# Side-chain requirements of a helical minibinder against prefoldin subunit 4

The binding site on prefoldin subunit 4 (from Euarchontoglires) posed a problem of mixed chemistry. Its helices presented a long strip of leucine, isoleucine, valine and phenylalanine, bordered by lysine, arginine and glutamate. A binder had to cover the nonpolar surface while accommodating the charges beside it.

Target sequence: MAATLRKAAINKFAGHSSRITELKEEIEVKKKQLQNLEDACDDIMLTDNDYLMIPHQISDVFISYSQEETQERLEEAKQNLQGETDALESRVKSIQRLLADLKVQLYANFGSNINFEAEES

Starting binder sequence: PSRREIEKAILDSLQEQVLDIMEEIEDTMSQLSDVQTDIVNELTEADDEASQIFRAIVSLKNQ

This is the structural model for those sequences.
Amino acid sequence: MAATLRKAAINKFAGHSSRITELKEEIEVKKKQLQNLEDACDDIMLTDNDYLMIPHQISDVFISYSQEETQERLEEAKQNLQGETDALESRVKSIQRLLADLKVQLYANFGSNINFEAEES
Amino acid sequence: PSRREIEKAILDSLQEQVLDIMEEIEDTMSQLSDVQTDIVNELTEADDEASQIFRAIVSLKNQ
Repeated sequence: MAATLRKAAINKFAGHSSRITELKEEIEVKKKQLQNLEDACDDIMLTDNDYLMIPHQISDVFISYSQEETQERLEEAKQNLQGETDALESRVKSIQRLLADLKVQLYANFGSNINFEAEES
Repeated sequence: PSRREIEKAILDSLQEQVLDIMEEIEDTMSQLSDVQTDIVNELTEADDEASQIFRAIVSLKNQ
């Protein structure tokens, strides 16, 4: 019973590092794709027309969108992302607090014997 | 209870807590959308710290 619980904890830790590596790789791919999208959004915002003039031939090929509707949808998406980012940053601050509390407890109980460097995997 | 048994109970509790924190880090990182990549550095640092704490707990349990 105790050996099974210890094995489960070690297995969780062993898989965690691989999972974090996979997530970081996925995030780097997303970061590159979004940088390209953000550049495209900036080009749209820098286009300055006194009128929303879409050539008639282009409007026949596409379902017409006003430039205002396009920018409004992009701004709404940015606001939603900002809200999600704020929530995730709050989760990070909570994680940092929990880790700090853990370190205080660990140091208070075992301070002279702590070895923070792993010797062998 | 013996001192060794008390210390083991404390270490088991702290180990479970750090594993829970590691799971929270994974969940938070998996919820990142395309523009939230600046948080990656903070989560990486938290994960490094959590891993150091986990390894320290394992070392103390082996004493």

All structures and outcomes described here were computational predictions, and none was tested experimentally.

The 63-residue binder consisted of two helices joined by a loop. Its first helix ran from target Phe110 past Leu102 to Arg91, while its second met target Val92, Lys103 and Phe13, among others. Each round applied one or more substitutions to the current lead, meaning the best design up to that point, and was judged against it.

## Round 1: K61Q

K61Q, in the second helix, was predicted to be deleterious. Binder Lys61 had made no persistent contact with the target, yet the glutamine variant could not be placed reliably. The contacts did not explain this result, and the starting design remained the current lead.

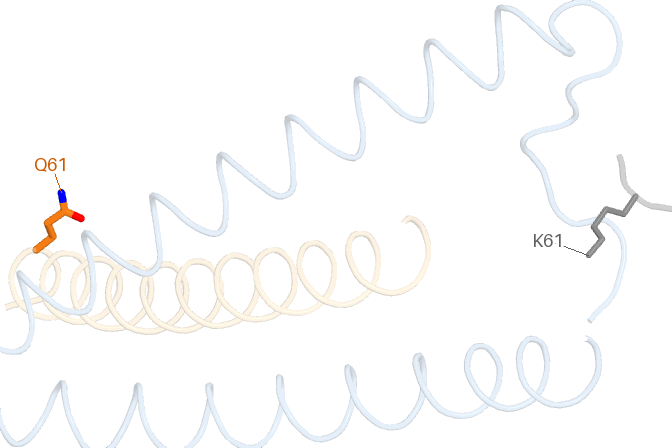
K61Q overlaid on the earlier pose, with the old side chain gray and the new one orange; target residues, blue in other close-ups, are too distant to appear. Each close-up shows one of several predicted models, with close polar atoms joined by dashes; some don't hold up in repeat predictions, and the text doesn't count them.

## Round 2: E49K

E49K was predicted to diminish binding. Glu49, in the binder's second helix, had packed against target Lys103 and formed a salt bridge with it. The variant had no dependable binding geometry, plausibly because an attractive ion pair had become two positive charges, and it was set aside.

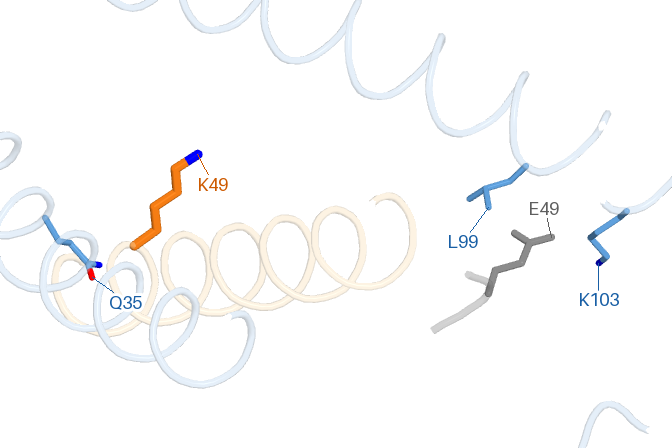
E49K overlaid on the earlier pose, with target Gln35, Leu99 and Lys103.

## Round 3: E49Q

E49Q was also expected to hurt and was not kept. Glutamine preserved the approximate size of glutamate without its charge, but the bound arrangement again became uncertain. Taken with the lysine variant, this suggested that avoiding repulsion was insufficient and that the salt bridge to target Lys103 itself mattered.

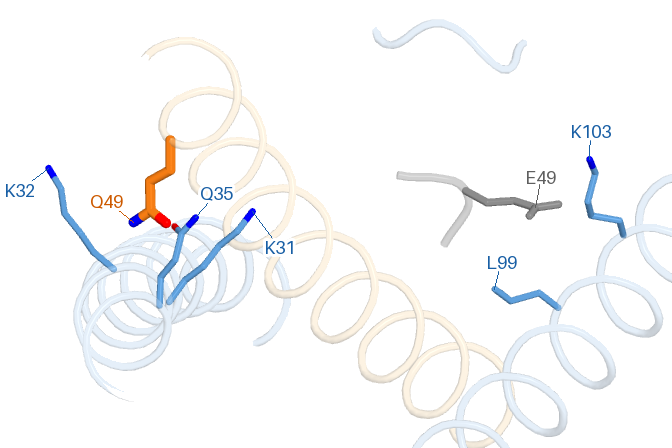
E49Q overlaid on the earlier pose, with target residues including Leu99 and Lys103.

## Round 4: S51T

Predicted binding was unchanged by S51T. Serine and threonine both rested against target Phe13 from the second helix, so the added methyl group apparently offered little. Binder Thr37 gained a hydrogen bond to target Lys31, and binder Thr44 a contact with target Lys24, without net benefit. The binder retained Ser51.

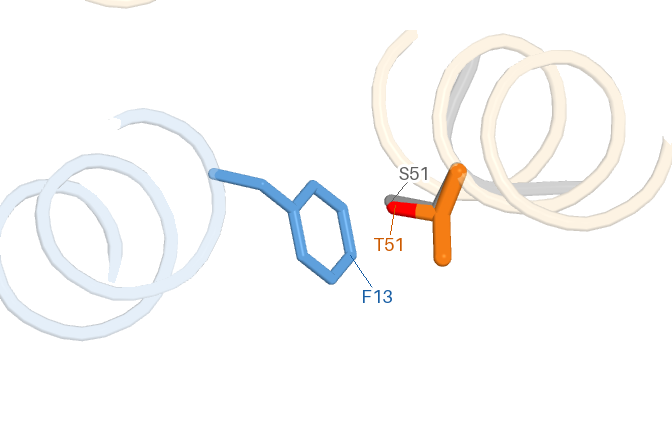
S51T beside target Phe13.

## Round 5: M29Y/D34E/T37Y/T44E

The M29Y/D34E/T37Y/T44E variant was predicted to bind worse. In the binder's first helix, Met29 had nestled among target Ile20, Leu23, Lys24 and Ile27, while Asp34 in its loop had grazed target Lys30 and Leu34. In its second helix, Thr37 had met target Lys31, and Thr44 had just reached target Lys24.

The variant could not be positioned with confidence and was discarded. A rigid tyrosine may have fitted poorly where flexible methionine had been, but no single substitution could be blamed.

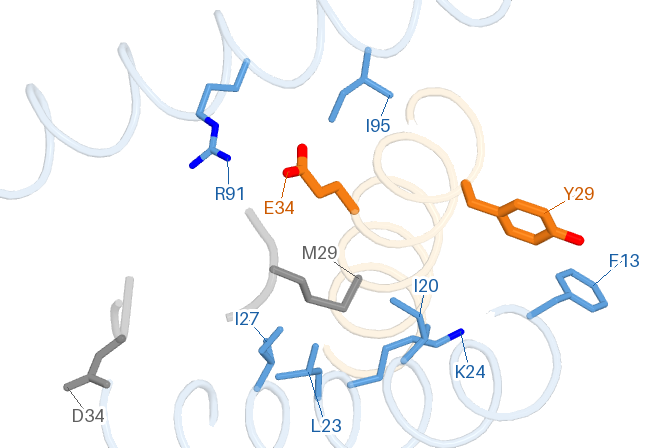
M29Y and D34E overlaid on the earlier pose, with target residues including Ile20, Leu23, Lys24 and Ile27.

## Round 6: F54I

F54I reduced predicted binding. Phe54, in the binder's second helix, had lain against target Phe13, and with isoleucine no well-defined complex emerged. A shorter, branched side chain probably could not reproduce the contact between two aromatic rings, despite being hydrophobic. The phenylalanine was retained.

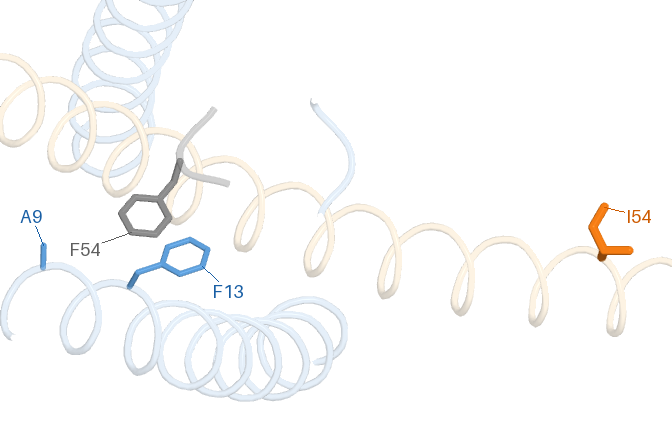
F54I overlaid on the earlier pose, with target Ala9 and Phe13.

## Round 7: A46E

A46E was predicted to be deleterious and was dropped. Ala46, in the binder's second helix, had made only glancing contact with target Ile95 and Leu99, and the variant's placement was unreliable. A larger, charged group beside these nonpolar residues may have caused crowding or lost hydration without compensation.

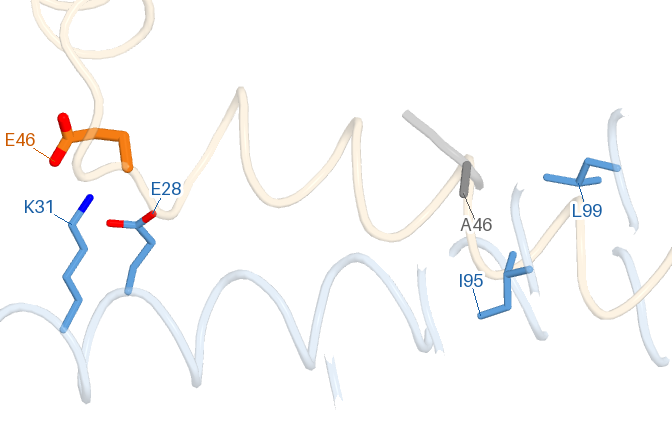
A46E overlaid on the earlier pose, with target residues including Ile95 and Leu99.

## Round 8: D47Y

D47Y was predicted to boost binding. Asp47, in the binder's second helix, had hydrogen-bonded to target His16 and touched both His16 and Ile20. Tyrosine kept the Ile20 contact and instead met target Ser17, to which it formed a hydrogen bond. Its ring may have covered the nonpolar surface more fully while still offering a polar group. Although binder Met29 lost contact with target Ile27, this variant became the current lead.

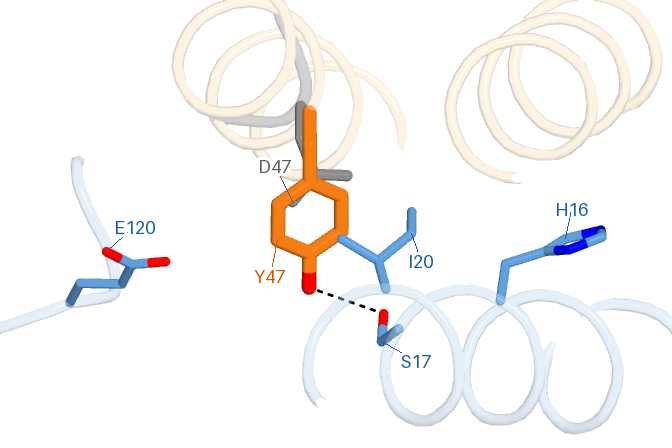
D47Y with target residues including His16, Ser17 and Ile20.

## Round 9: F54V

With F54V, predicted binding was greatly reduced. The substitution removed the ring that had met target Phe13 and left no credible bound arrangement. As with isoleucine, a smaller aliphatic group seemed unable to replace phenylalanine, although the two were tested in different backgrounds. The current lead stood.

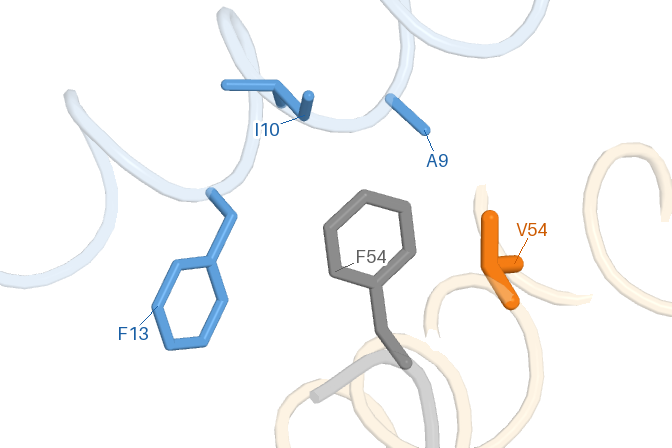
F54V with target Ala9, Ile10 and Phe13.

## Round 10: D34G

The loop substitution D34G was predicted to be beneficial. Binder Asp34 had rested against target Lys30, whereas glycine only brushed target Ile27, Lys30 and Lys31. Elsewhere, binder Glu26, Thr28 and Leu32 gained packing against target His16, Arg91 and Ile27, respectively. Binder Glu26 lost its salt bridge to target Arg19, and binder Ser30 and Thr37 lost their respective contacts with target Leu23 and Lys31.

Because glycine has no side chain to contribute, its backbone freedom may have let the neighboring helices settle differently. D34G was carried forward alongside D47Y.

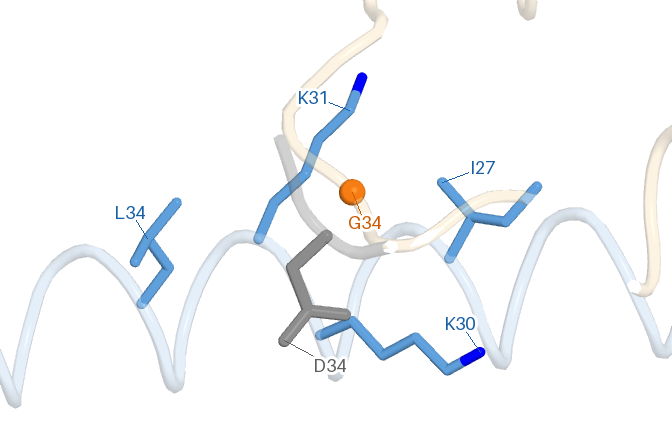
D34G with target Ile27, Lys30, Lys31 and Leu34.

## Round 11: V18L/E26K/E42D/N62D

Together, V18L/E26K/E42D/N62D were expected to hurt. In the binder's first helix, Leu18 preserved the contact with target Leu102. Binder Lys26 still met target Arg19 and Ile20, but lacked the glutamate's hydrogen bond to His16 and its packing against His16 and Leu23. In the second helix, binder Asp42 stayed against target Val92 and no longer lay close to the like charge of target Glu89, while binder Asp62 gained a salt bridge to target Arg6.

Placing lysine beside target Arg19 may have outweighed these apparent electrostatic gains, but its effect was not isolated. None of the four was kept.

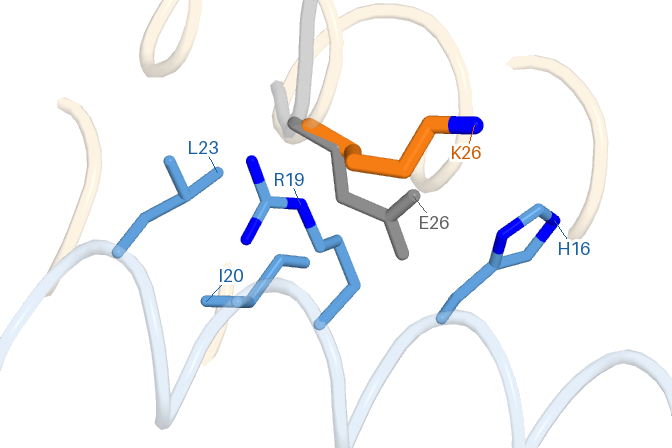
E26K with target His16, Arg19, Ile20 and Leu23.

## Round 12: K8M

K8M, in the first helix, was predicted to be neutral. Neither lysine nor methionine engaged the target consistently, which fitted a position outside the interface. The binder kept Lys8.

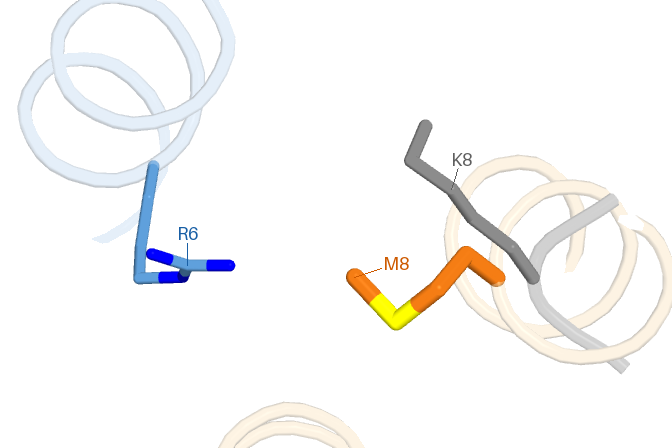
K8M with target Arg6.

## Round 13: V40L

V40L left predicted binding unchanged. Either side chain reached target Ile27 from the second helix, suggesting room for an extra methylene group but little reward for it. New contacts from binder Ser30 to target Leu23 and from binder Gln31 to target Leu88 brought no clear advantage, and the current lead was retained.

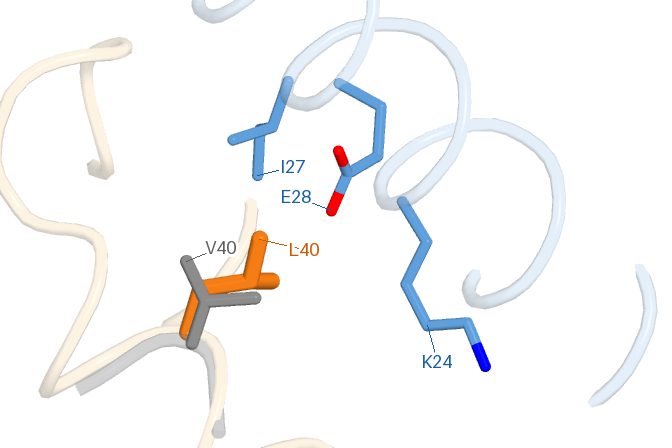
V40L with target Lys24, Ile27 and Glu28.

## Round 14: L43R

The L43R variant was predicted to bind far worse and was rejected. Leu43, in the binder's second helix, had made a nonpolar contact with target Val92, and with arginine the complex could not be modelled reliably. A long, charged side chain was probably costly to accommodate against this hydrophobic surface.

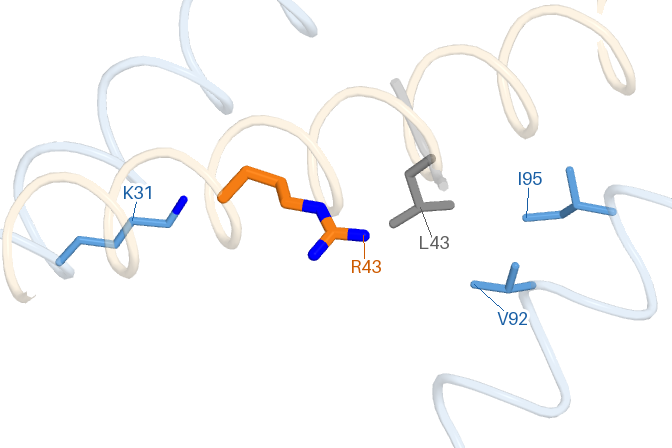
L43R overlaid on the earlier pose, with target Lys31, Val92 and Ile95.

## Round 15: V35E/V40L/Y47D/K61Q

Predicted binding was improved by V35E/V40L/Y47D/K61Q. In the loop, binder Glu35 kept the valine's contact with target Leu34, lost that with Leu81, and approached the like charge of target Glu38. Binder Leu40 remained against target Ile27. The restored binder Asp47 hydrogen-bonded to target His16 in place of Ser17, and binder Gln61 made no lasting contact. Elsewhere, binder Thr44 gained a hydrogen bond to target Lys24, while binder Leu19, Glu26 and Leu32 lost packing against target Phe13, Ile20 and Leu88, respectively.

These contacts did not readily explain the gain. Individually, V40L had appeared neutral and K61Q deleterious, and Y47D reversed an earlier improvement. The effects may have depended on the surrounding sequence, and V35E was never examined alone. All four passed into the current lead as a group.

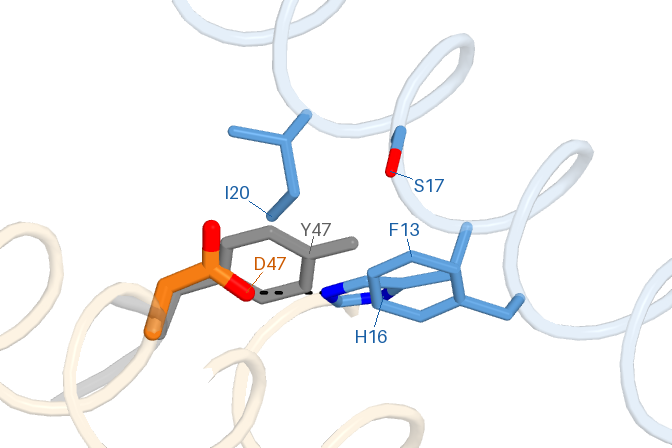
Y47D with target Phe13, His16, Ser17 and Ile20.

## Round 16: Q63F

Q63F was expected neither to help nor to hurt. At the binder's C-terminus, glutamine had skimmed target Asn113, and phenylalanine made similarly faint contact with target Glu117. The ring apparently found no nonpolar surface to cover, and it was not adopted.

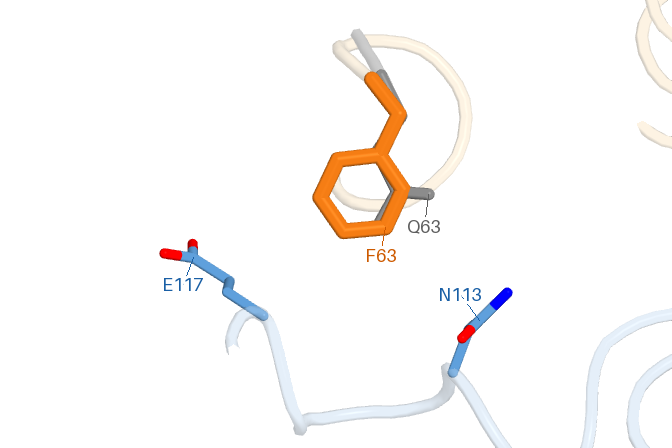
Q63F with target Asn113 and Glu117.

## Round 17: S33Q

S33Q was predicted to be neutral. Ser33, in the binder's loop, had lightly touched target Lys30, and the longer glutamine added only a marginal contact with target Leu34. Binder Ile39 lost its contact with target Glu89 at no evident cost. The substitution was not carried forward.

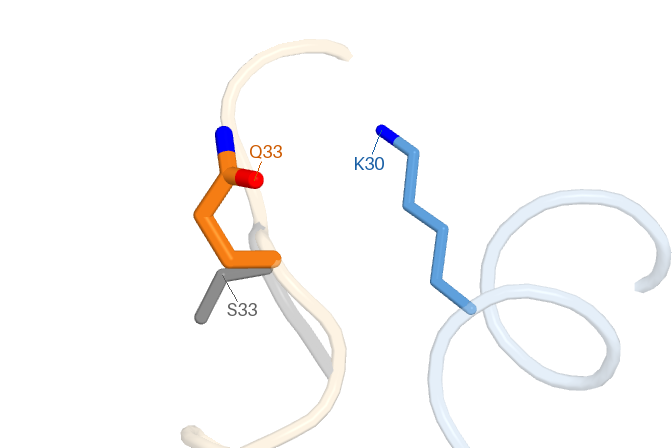
S33Q with target Lys30.

## The best design and what the predictions favored

The best design came from round 15 and was predicted to bind far better than the starting binder, from which it differed by D34G/V35E/V40L/K61Q.

Final binder sequence: PSRREIEKAILDSLQEQVLDIMEEIEDTMSQLSGEQTDILNELTEADDEASQIFRAIVSLQNQ

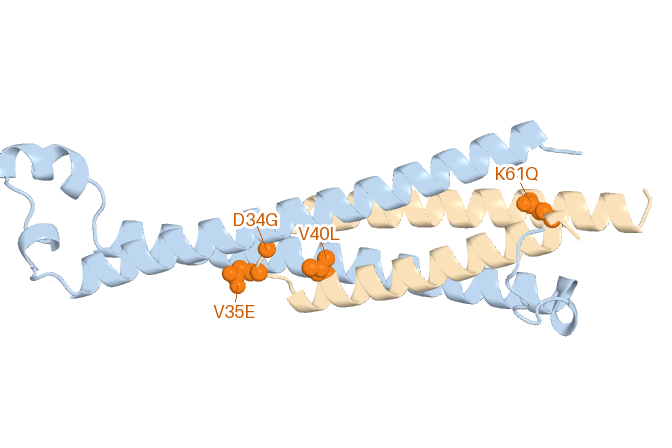
The final complex, with the target pale blue, the binder pale orange and the side chains that differ from the start as orange spheres.

The predictions favored an extended nonpolar face edged with matched polar groups. In the first helix, binder Ile10, Leu11, Leu14, Val18, Ile21 and Ile25 covered the target strip from Phe110 to Ile95, while binder Met22 and Met29 met the stretch from target Phe13 to Lys24. Binder Glu24, Thr28 and Gln31 made polar contacts with target Arg91, and binder Glu26 with target His16. These roles were inferred from the modelled structure, since none of these positions was varied alone.

The firmest preferences lay in the binder's second helix: an aromatic ring at position 54 against target Phe13, a nonpolar side chain at 43 against target Val92, and a negative charge at 49 opposite target Lys103. Binder position 40 accepted valine or leucine, and 51 accepted serine or threonine. Both tyrosine and aspartate at 47 supplied a hydrogen bond in improved designs, and glycine was favored over aspartate at loop position 34. Substitutions at peripheral binder positions 8, 33 and 63 offered no predicted gain. Above all, the predictions argued against replacing binder Phe54 with a smaller aliphatic residue, neutralizing or reversing binder Glu49, and introducing charge at binder positions 43 or 46.